Designing a minibinder against a Mesorhizobium GFA family protein

The binder covers a surface of this GFA family protein from Mesorhizobium that has two parts: a helical patch with neighboring methionines, and a set of strands with charged side chains and a proline-bearing loop. The 94-residue minibinder lays its second and third helices across both.

Target sequence: MAHDPIDTLGKATRHNMLVKAECSCGNVRYCRSADLMMVYGGGADPLKLKFDCSRCKPQITITLLEVHPEHLPKRLMIHKPMKGPDGKIHWHTERFRG

Starting binder sequence: MSERELREVERWARRLIREFEELAREFAKIAYMKEARKYLRESRNMIKNLRRLLRNLGEYAEYLSIESVRRKLRFHANYVRRFKRVLRRLRRRA

Predicted starting complex, target first:
């Protein structure tokens, strides 16, 4: 039980986890695992997701985080992917409310 | 989410699929126009996206918030309205 790896977005969603993507240039994005799962599928590996950082060729570090309000920024913005009719991902930002 | 909420959003998603299926049929009738072929393709893409959403709802309902799903459905509903406007415009030119 305690050693079941969280290696899919489905598992991450069941644990209500956030996906933190950190670019070497300092940009940081937080996504709900559930929002990513609805786009990329429940079988997708969250650590293999591709996040772009404009104007650099960064190493992206991806971390899975549990939602603990005392350990998260108070003004947390999350990025939400939505697949448009053109097949491209349209990213929306919204305030994280829990 | 609750079972009632799940049934609500599943019905809504299926309605949206039917809307895009009708749009695809209508765009196919005028597919000699290049722009109509674009919207035919895009309508089919939205059907695929909505079918994926339905599969995910069936498997992950208890971990999903109703508001998040409603927002995704509104996103798709907005495109139904936009595509209907395009269809009317193209028909005037047909």
């Amino acid at each position: 039980m305690a050693h079941d790896p969280i290696d899919t977005l489905g598992k991450a969603t069941r644990h209500n986890m956030l996906v933190k993507a950190e670019c070497s240039c300092g940009n940081v994005r937080y996504c709900r695992s559930a929002d990513l799962m609805m786009v990329y599928g429940g079988g997708a590996d969250p650590l293999k997701l591709k996040f772009d950082c404009s104007r650099c060729k960064p190493q992206i570090t991806i971390t899975l985080l549990e939602v603990h309000p005392e350990h998260l920024p108070k003004r947390l913005m999350i990025h939400k992917p939505m697949k448009g009719p053109d097949g491209k991902i349209h990213w929306h930002t919204e305030r994280f409310r829990g | 989410m609750s079972e009632r909420e799940l049934r609500e959003v599943e019905r809504w998603a299926r309605r949206l699929i039917r809307e895009f299926e009708e749009l695809a049929r209508e765009f196919a009738k005028i597919a000699y126009m290049k722009e109509a072929r674009k919207y035919l393709r895009e309508s089919r893409n939205m059907i695929k996206n909505l079918r994926r959403l339905l599969r995910n709802l069936g498997e992950y309902a208890e971990y999903l918030s109703i508001e998040s799903v409603r927002r995704k459905l509104r996103f798709h509903a907005n495109y139904v309205r936009r595509f209907k406007r395009v269809l009317r415009r193209l028909r005037r030119r047909a």

All structures and binding effects here are computed, and only experiments could confirm them. Each candidate makes one or more binder substitutions in the working design, the best-ranked design so far, and is compared with it.

1. Q: What does Glu42Val do to the starting design? A: It ranks far worse. Glu42, in the binder's second helix, rests against target Pro85, whereas the valine candidate cannot be placed reliably on the target, leaving no contacts to compare. Valine branches at its beta carbon, close to the backbone, and may unsettle the helix. The starting design stays.

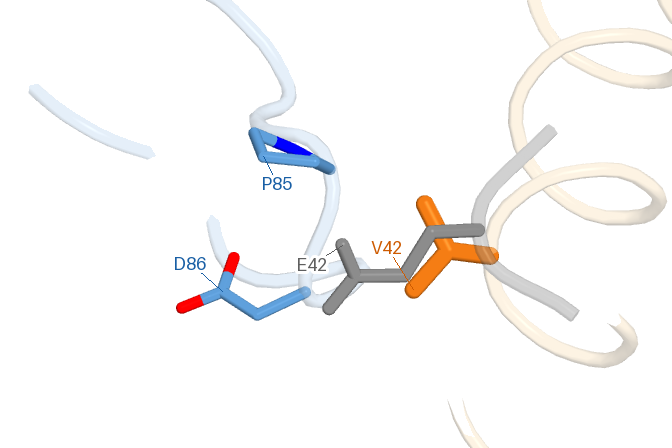
Glu42Val beside target Pro85 and Asp86, with the old side chain gray, the new one orange and target residues blue. Dashes in these pictures mark polar contacts in a single prediction; a bond that most other predictions lack is treated as absent in the text.

2. Q: How does Lys72Phe, in the third helix, fare? A: Predicted affinity rises, and this candidate becomes the working design. The lysine lies against target Met38 and hydrogen-bonds to the backbone of target Pro81. Phenylalanine gives up that bond but touches both Met38 and Met82 of the target, suggesting that a nonpolar ring suits the space between these methionines. Binder Arg52 and Asn56 also gain hydrogen bonds to the target backbone, although some packing elsewhere is lost.

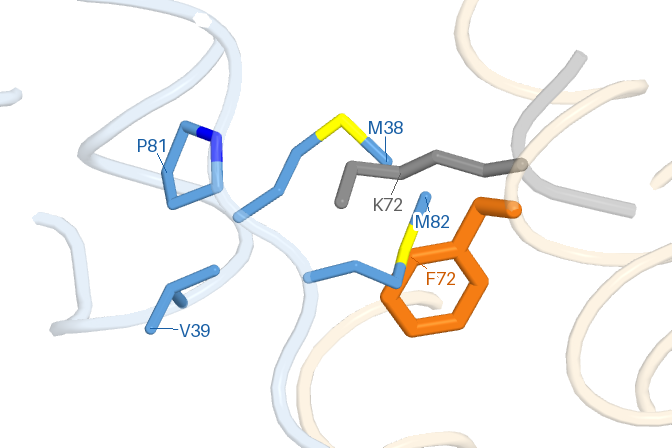
Lys72Phe among target Met38, Val39, Pro81 and Met82.

3. Q: What follows from Asn45Met + His76Asp? A: The pair is predicted to be harmless, but brings no gain and is not kept. In the second helix, Asn45 hydrogen-bonds to the backbone of target Pro85, and methionine replaces that bond with packing on the proline, perhaps an even trade. Binder position 76, in the third helix, only grazes target Lys83 with either side chain.

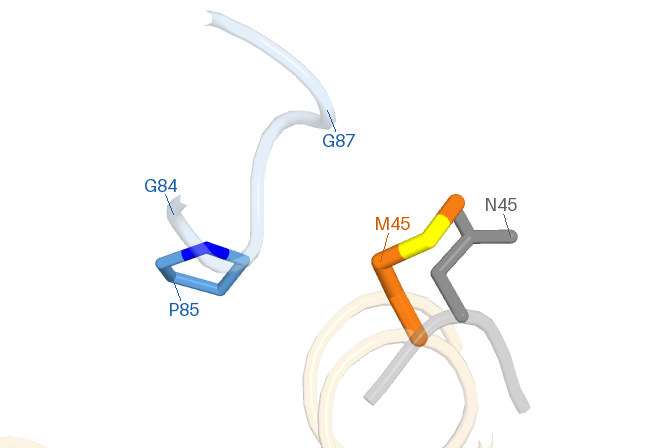
Asn45Met near target Gly84, Pro85 and Gly87.

4. Q: How does Asn45Ile compare with the working design? A: It ranks worse and is dropped. The hydrogen bond to the backbone of target Pro85 gives way to packing against target Pro85 and Gly87. The methionine candidate loses the same bond without penalty, so isoleucine's beta-branched shape is the likelier problem.

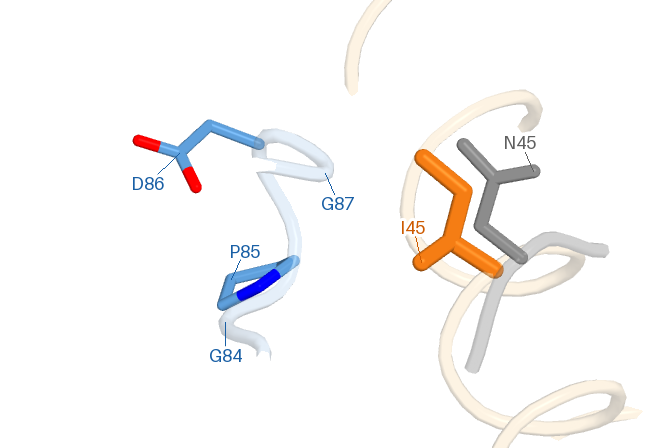
Asn45Ile alongside target residues Gly84 to Gly87.

5. Q: What is the effect of Glu42Gln + Leu64Val? A: Predicted affinity falls, so neither is retained. Glutamine keeps the glutamate's contact with target Pro85. In the loop between the binder's second and third helices, Leu64 nestles against target Met38, while the shorter valine hardly reaches target Met37 or Met38. That looser fit may be the cost, though this pair alone cannot show it.

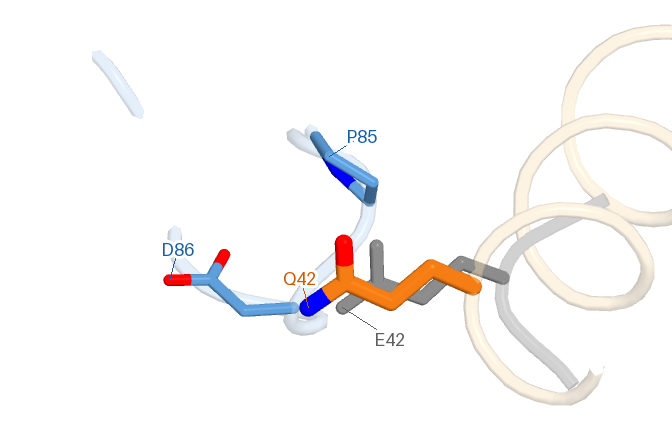
Glu42Gln next to target Pro85 and Asp86.

6. Q: What happens with Leu53Trp, in the second helix? A: It is predicted to weaken binding, and leucine stays. Leu53 only brushes target Met38, and tryptophan makes fuller contact. However, binder Arg52 and Asn56 lose their hydrogen bonds to the backbone of target Val39 and Met37, respectively. The bulky ring may gain its contact by disturbing how the helix sits.

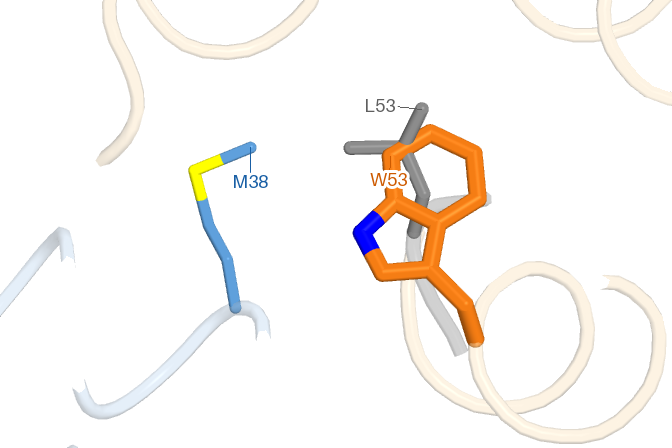
Leu53Trp beside target Met38.

7. Q: Where does Glu42Ile + Phe72Arg rank? A: Far worse, and it is discarded. In the working design, Glu42 meets target Pro85 and Phe72 spans target Met38 and Met82, but this candidate yields no trustworthy bound arrangement. A beta-branched residue in the helix and a charge between the methionines are both plausible causes, and their effects cannot be separated.

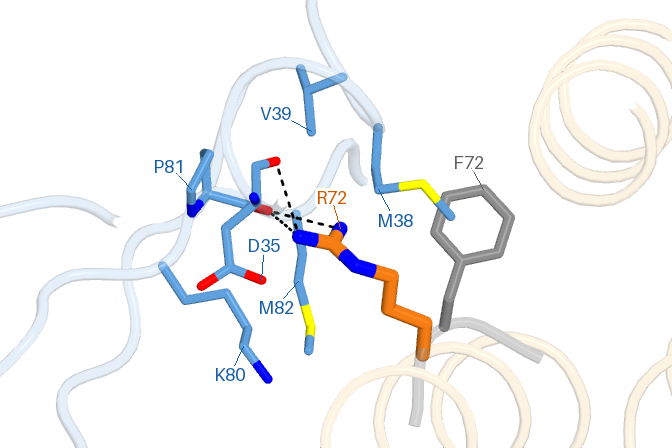
Phe72Arg with target Asp35, Met38, Lys80 and Met82 among its neighbors.

8. Q: What does Glu42Ala do? A: Predicted affinity holds about level, and the working design is unchanged. Alanine still touches target Pro85, so the glutamate's charge and length appear dispensable. Because alanine favors helices, this supports the idea that valine's difficulty at this position is its branching.

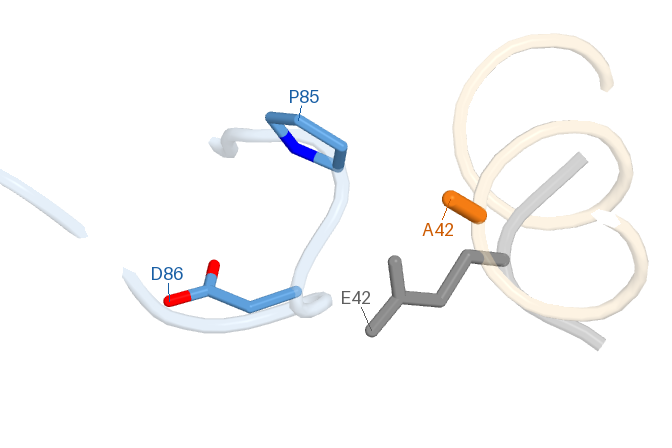
Glu42Ala near target Pro85 and Asp86.

9. Q: How does Glu42Met + Arg71Asp turn out? A: It ranks about the same and is not adopted. Methionine preserves the contact with target Pro85. In the third helix, Arg71 forms a salt bridge with target Glu94 but sits near the positive target Lys80. Aspartate reverses this, pairing with the lysine while facing the glutamate. Either charge thus meets one attraction and one repulsion, which may explain the tie.

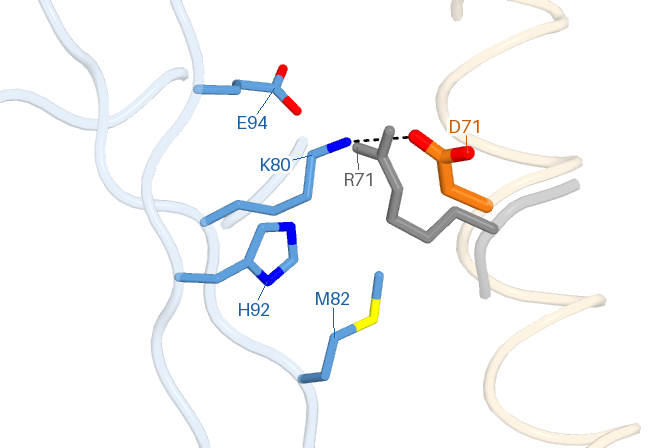
Arg71Asp among target Lys80, Met82, His92 and Glu94.

10. Q: What comes of Met46Lys + Phe72Met? A: The candidate ranks far worse and is set aside. Met46, in the binder's second helix, normally leans on target Pro85, and Phe72 on target Met38 and Met82. After the substitutions, the binder's position is too uncertain to read contacts. Putting a charge beside the proline, replacing a rigid ring with a flexible chain, or both could be responsible.

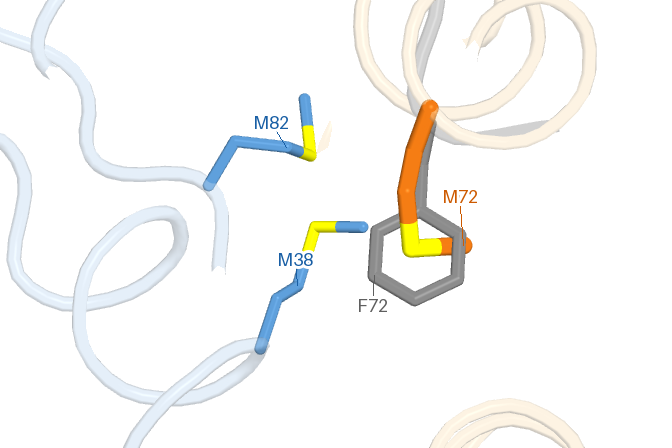
Phe72Met, laid onto the earlier design's pose, with target Met38 and Met82.

11. Q: How does Phe75Tyr affect the prediction? A: It is predicted to be harmless, though it is not carried forward. Phe75, in the third helix, lies across target Met82, Lys83 and Gly84. Tyrosine keeps only the methionine contact, while binder Leu53 and Tyr60 pick up contacts with target Met38 and Gly42, respectively. These gains may offset the loss.

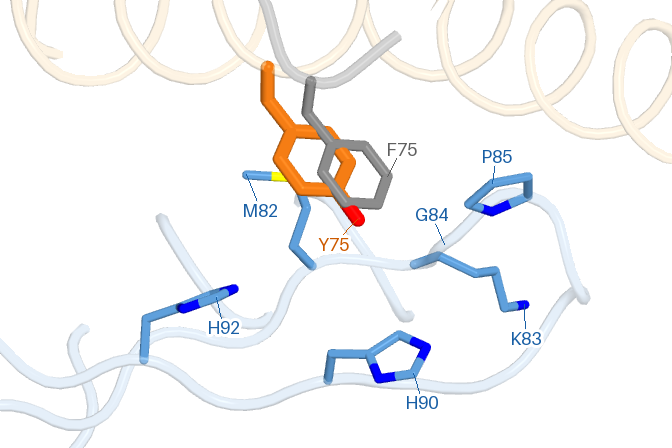
Phe75Tyr near target residues Met82 to Pro85, His90 and His92.

12. Q: What results from Asn45Gln + Arg71His? A: The ranking barely moves, and the working design stands. Glutamine exchanges the backbone hydrogen bond at target Pro85 for packing on target Pro85 and Gly87. Histidine loses the salt bridge to target Glu94, but replaces the like-charge encounter at target Lys80 with a hydrogen bond and rests against that lysine and target Met82. Both sites seem to accept alternative contacts.

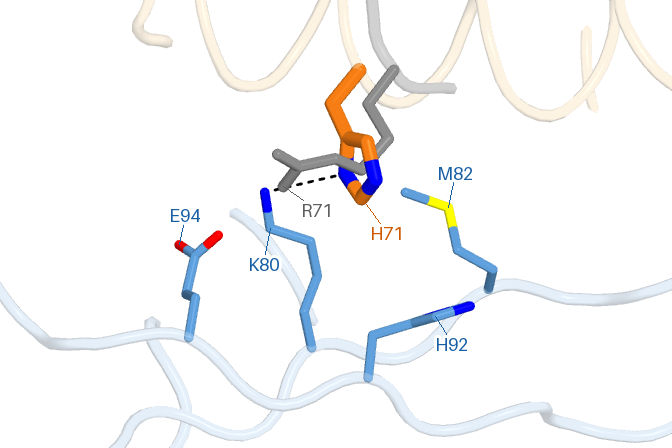
Arg71His surrounded by target Lys80, Met82, His92 and Glu94.

13. Q: How does Glu42Tyr + Phe83Met fare? A: Predicted affinity falls sharply, and both are dropped. Each binder position, including 83 in the third helix, still touches target Pro85, and the tyrosine also reaches target Asp86. Farther away, binder Arg52 loses its packing on target Val39 and binder Asn56 lets go of target Met37, while other contacts form. These shifts do not clearly explain so large a fall, and neither substitution can be singled out.

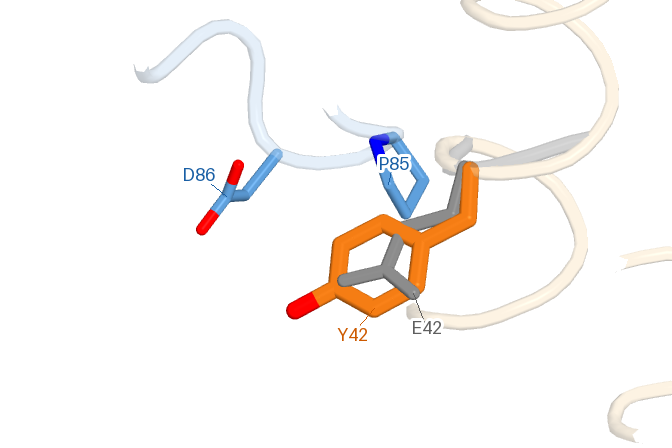
Glu42Tyr by target Pro85 and Asp86, with the old binder laid onto the new pose.

14. Q: What does Leu64Val do alone? A: It is predicted to be harmful, so leucine remains. Firm contact with target Met38 becomes a glancing approach to target Ala34, Met37 and Met38, and binder Arg52 and Asn56 lose their hydrogen bonds to the target backbone. The loop appears to need leucine's reach, and this substitution could by itself account for candidate 5.

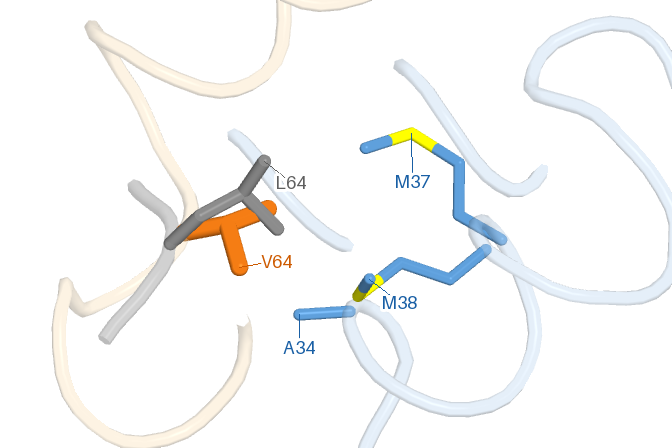
Leu64Val facing target Ala34, Met37 and Met38.

15. Q: Where does Asn49Trp, in the second helix, rank? A: It ranks worse and is not kept. Asn49 hydrogen-bonds to the backbone of target Lys83. Tryptophan instead spreads over target Lys83, Gly84, Pro85 and Gly87, while binder Phe72 loses touch with target Met82. A small polar group that satisfies the backbone probably suits this spot better than a broad ring.

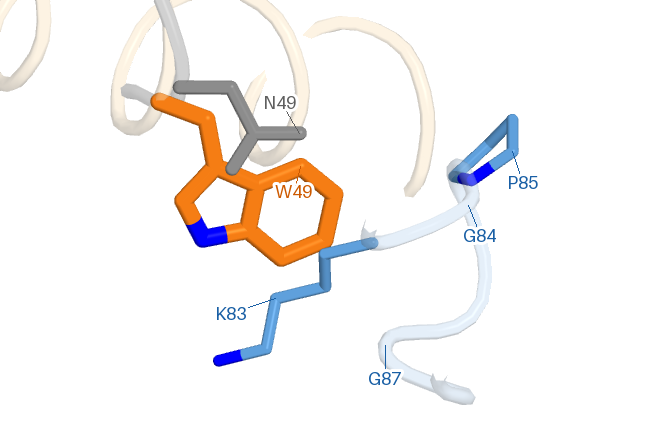
Asn49Trp with target Lys83, Gly84, Pro85 and Gly87.

16. Q: What is the outcome of Arg52Val + Asn56Tyr? A: Predicted binding is essentially unchanged, and this second-helix pair is left behind. Valine gives up arginine's hydrogen bond and packing at target Val39, but escapes the like charge of target Lys83 and touches target Met38. Tyrosine moves the asparagine's backbone hydrogen bond from target Met37 to target Gly42 and covers both methionines. The losses and gains may roughly cancel.

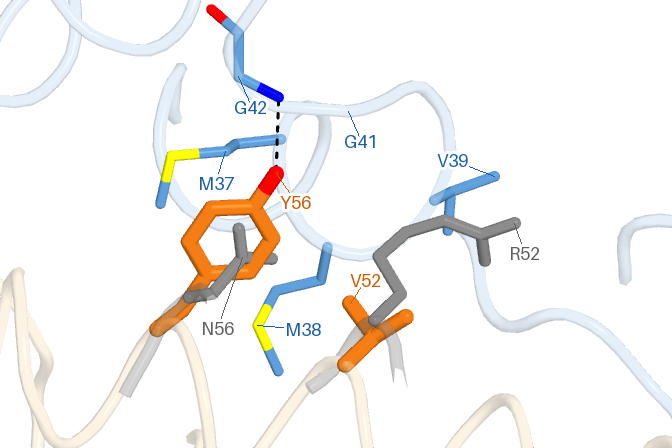
Arg52Val + Asn56Tyr by target Met37, Met38, Val39, Gly41 and Gly42.

17. Q: And Arg52Tyr? A: This substitution is predicted to weaken binding, and arginine stays. Tyrosine leaves target Val39 to lie against target Met38 and Gly41 and hydrogen-bond to the backbone of target Gly42. Binder Asn56 loses its bond to target Met37, and binder Phe72 its contact with target Met82, though new contacts appear elsewhere. Candidate 16 tolerates similar losses, so the contacts leave this result unexplained.

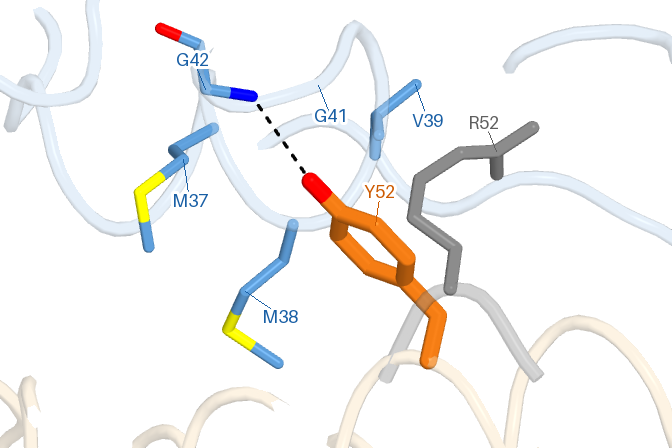
Arg52Tyr near target Met37, Met38, Val39, Gly41 and Gly42.

18. Q: What happens with Tyr60Leu + Ser68Asp? A: The pair is predicted to strengthen binding and joins the working design. In the second helix, Tyr60 touches target Gly10, Arg14 and Met37, whereas leucine settles on the nonpolar patch of target Ala34, Met37 and Met38. In the third helix, Ser68 hydrogen-bonds to target Lys80, while aspartate forms salt bridges with target Arg32 and Lys80, despite the nearby negative charges of target Asp35 and Glu94. Snugger packing, charge pairing or both may contribute, since neither substitution is tried alone.

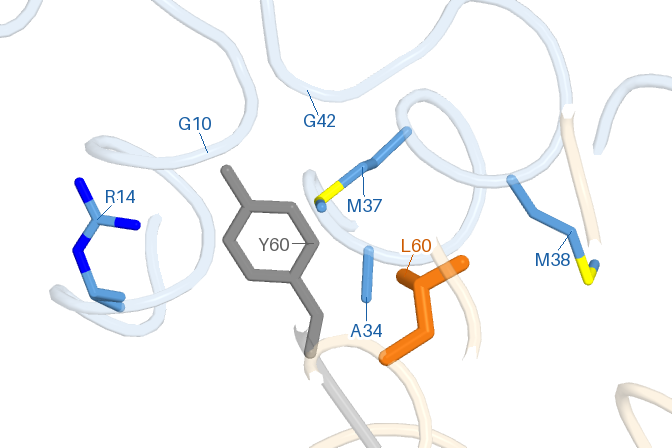
Tyr60Leu among target Gly10, Arg14, Ala34, Met37, Met38 and Gly42.

The best design overall is candidate 18, which carries Tyr60Leu + Ser68Asp + Lys72Phe. It ranks far better than the starting design, and its interface is predicted with confidence.

Final binder sequence: MSERELREVERWARRLIREFEELAREFAKIAYMKEARKYLRESRNMIKNLRRLLRNLGELAEYLSIEDVRRFLRFHANYVRRFKRVLRRLRRRA

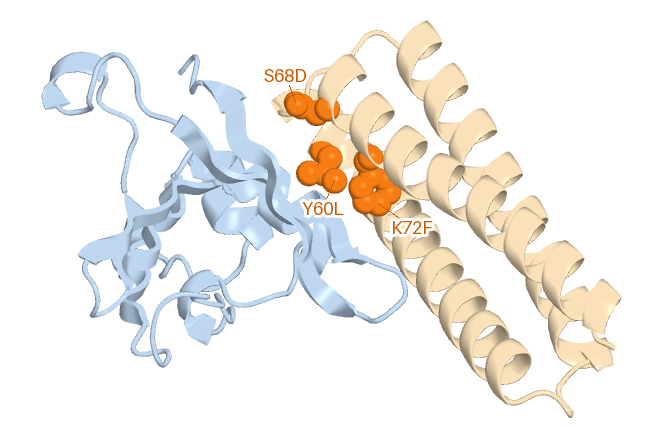
The whole final complex, with the target pale blue, the binder pale orange and the side chains of Tyr60Leu, Ser68Asp and Lys72Phe as orange spheres.

Against this target, the predictions favor nonpolar cover for its methionines. Binder Phe72 bridges target Met38 and Met82, leucines at binder positions 53, 60 and 64 gather around target Met38, and an aromatic ring at binder position 75 covers target Met82. Binder Met46, Tyr79 and Phe83 surround target Pro85, although their individual contributions are untested.

Around this core, the favored design uses binder Asn49, Arg52 and Asn56 to hydrogen-bond to the target backbone. Binder Asp68 pairs with target Arg32 and Lys80, and binder Glu59 with target Arg14. Binder position 71 appears to accept either charge, and positions 42 and 45 tolerate several side chains without beta branching.

The predictions argue against beta-branched residues at binder positions 42 and 45, tryptophan at 49 or 53, tyrosine at 52 and the shorter valine at 64. Positive charges at binder positions 46 and 72 are also suspect, though much of that evidence comes from paired substitutions, and Glu42Tyr + Phe83Met is strongly disfavored as a pair. A larger side chain that touches more of this target does not necessarily raise predicted affinity.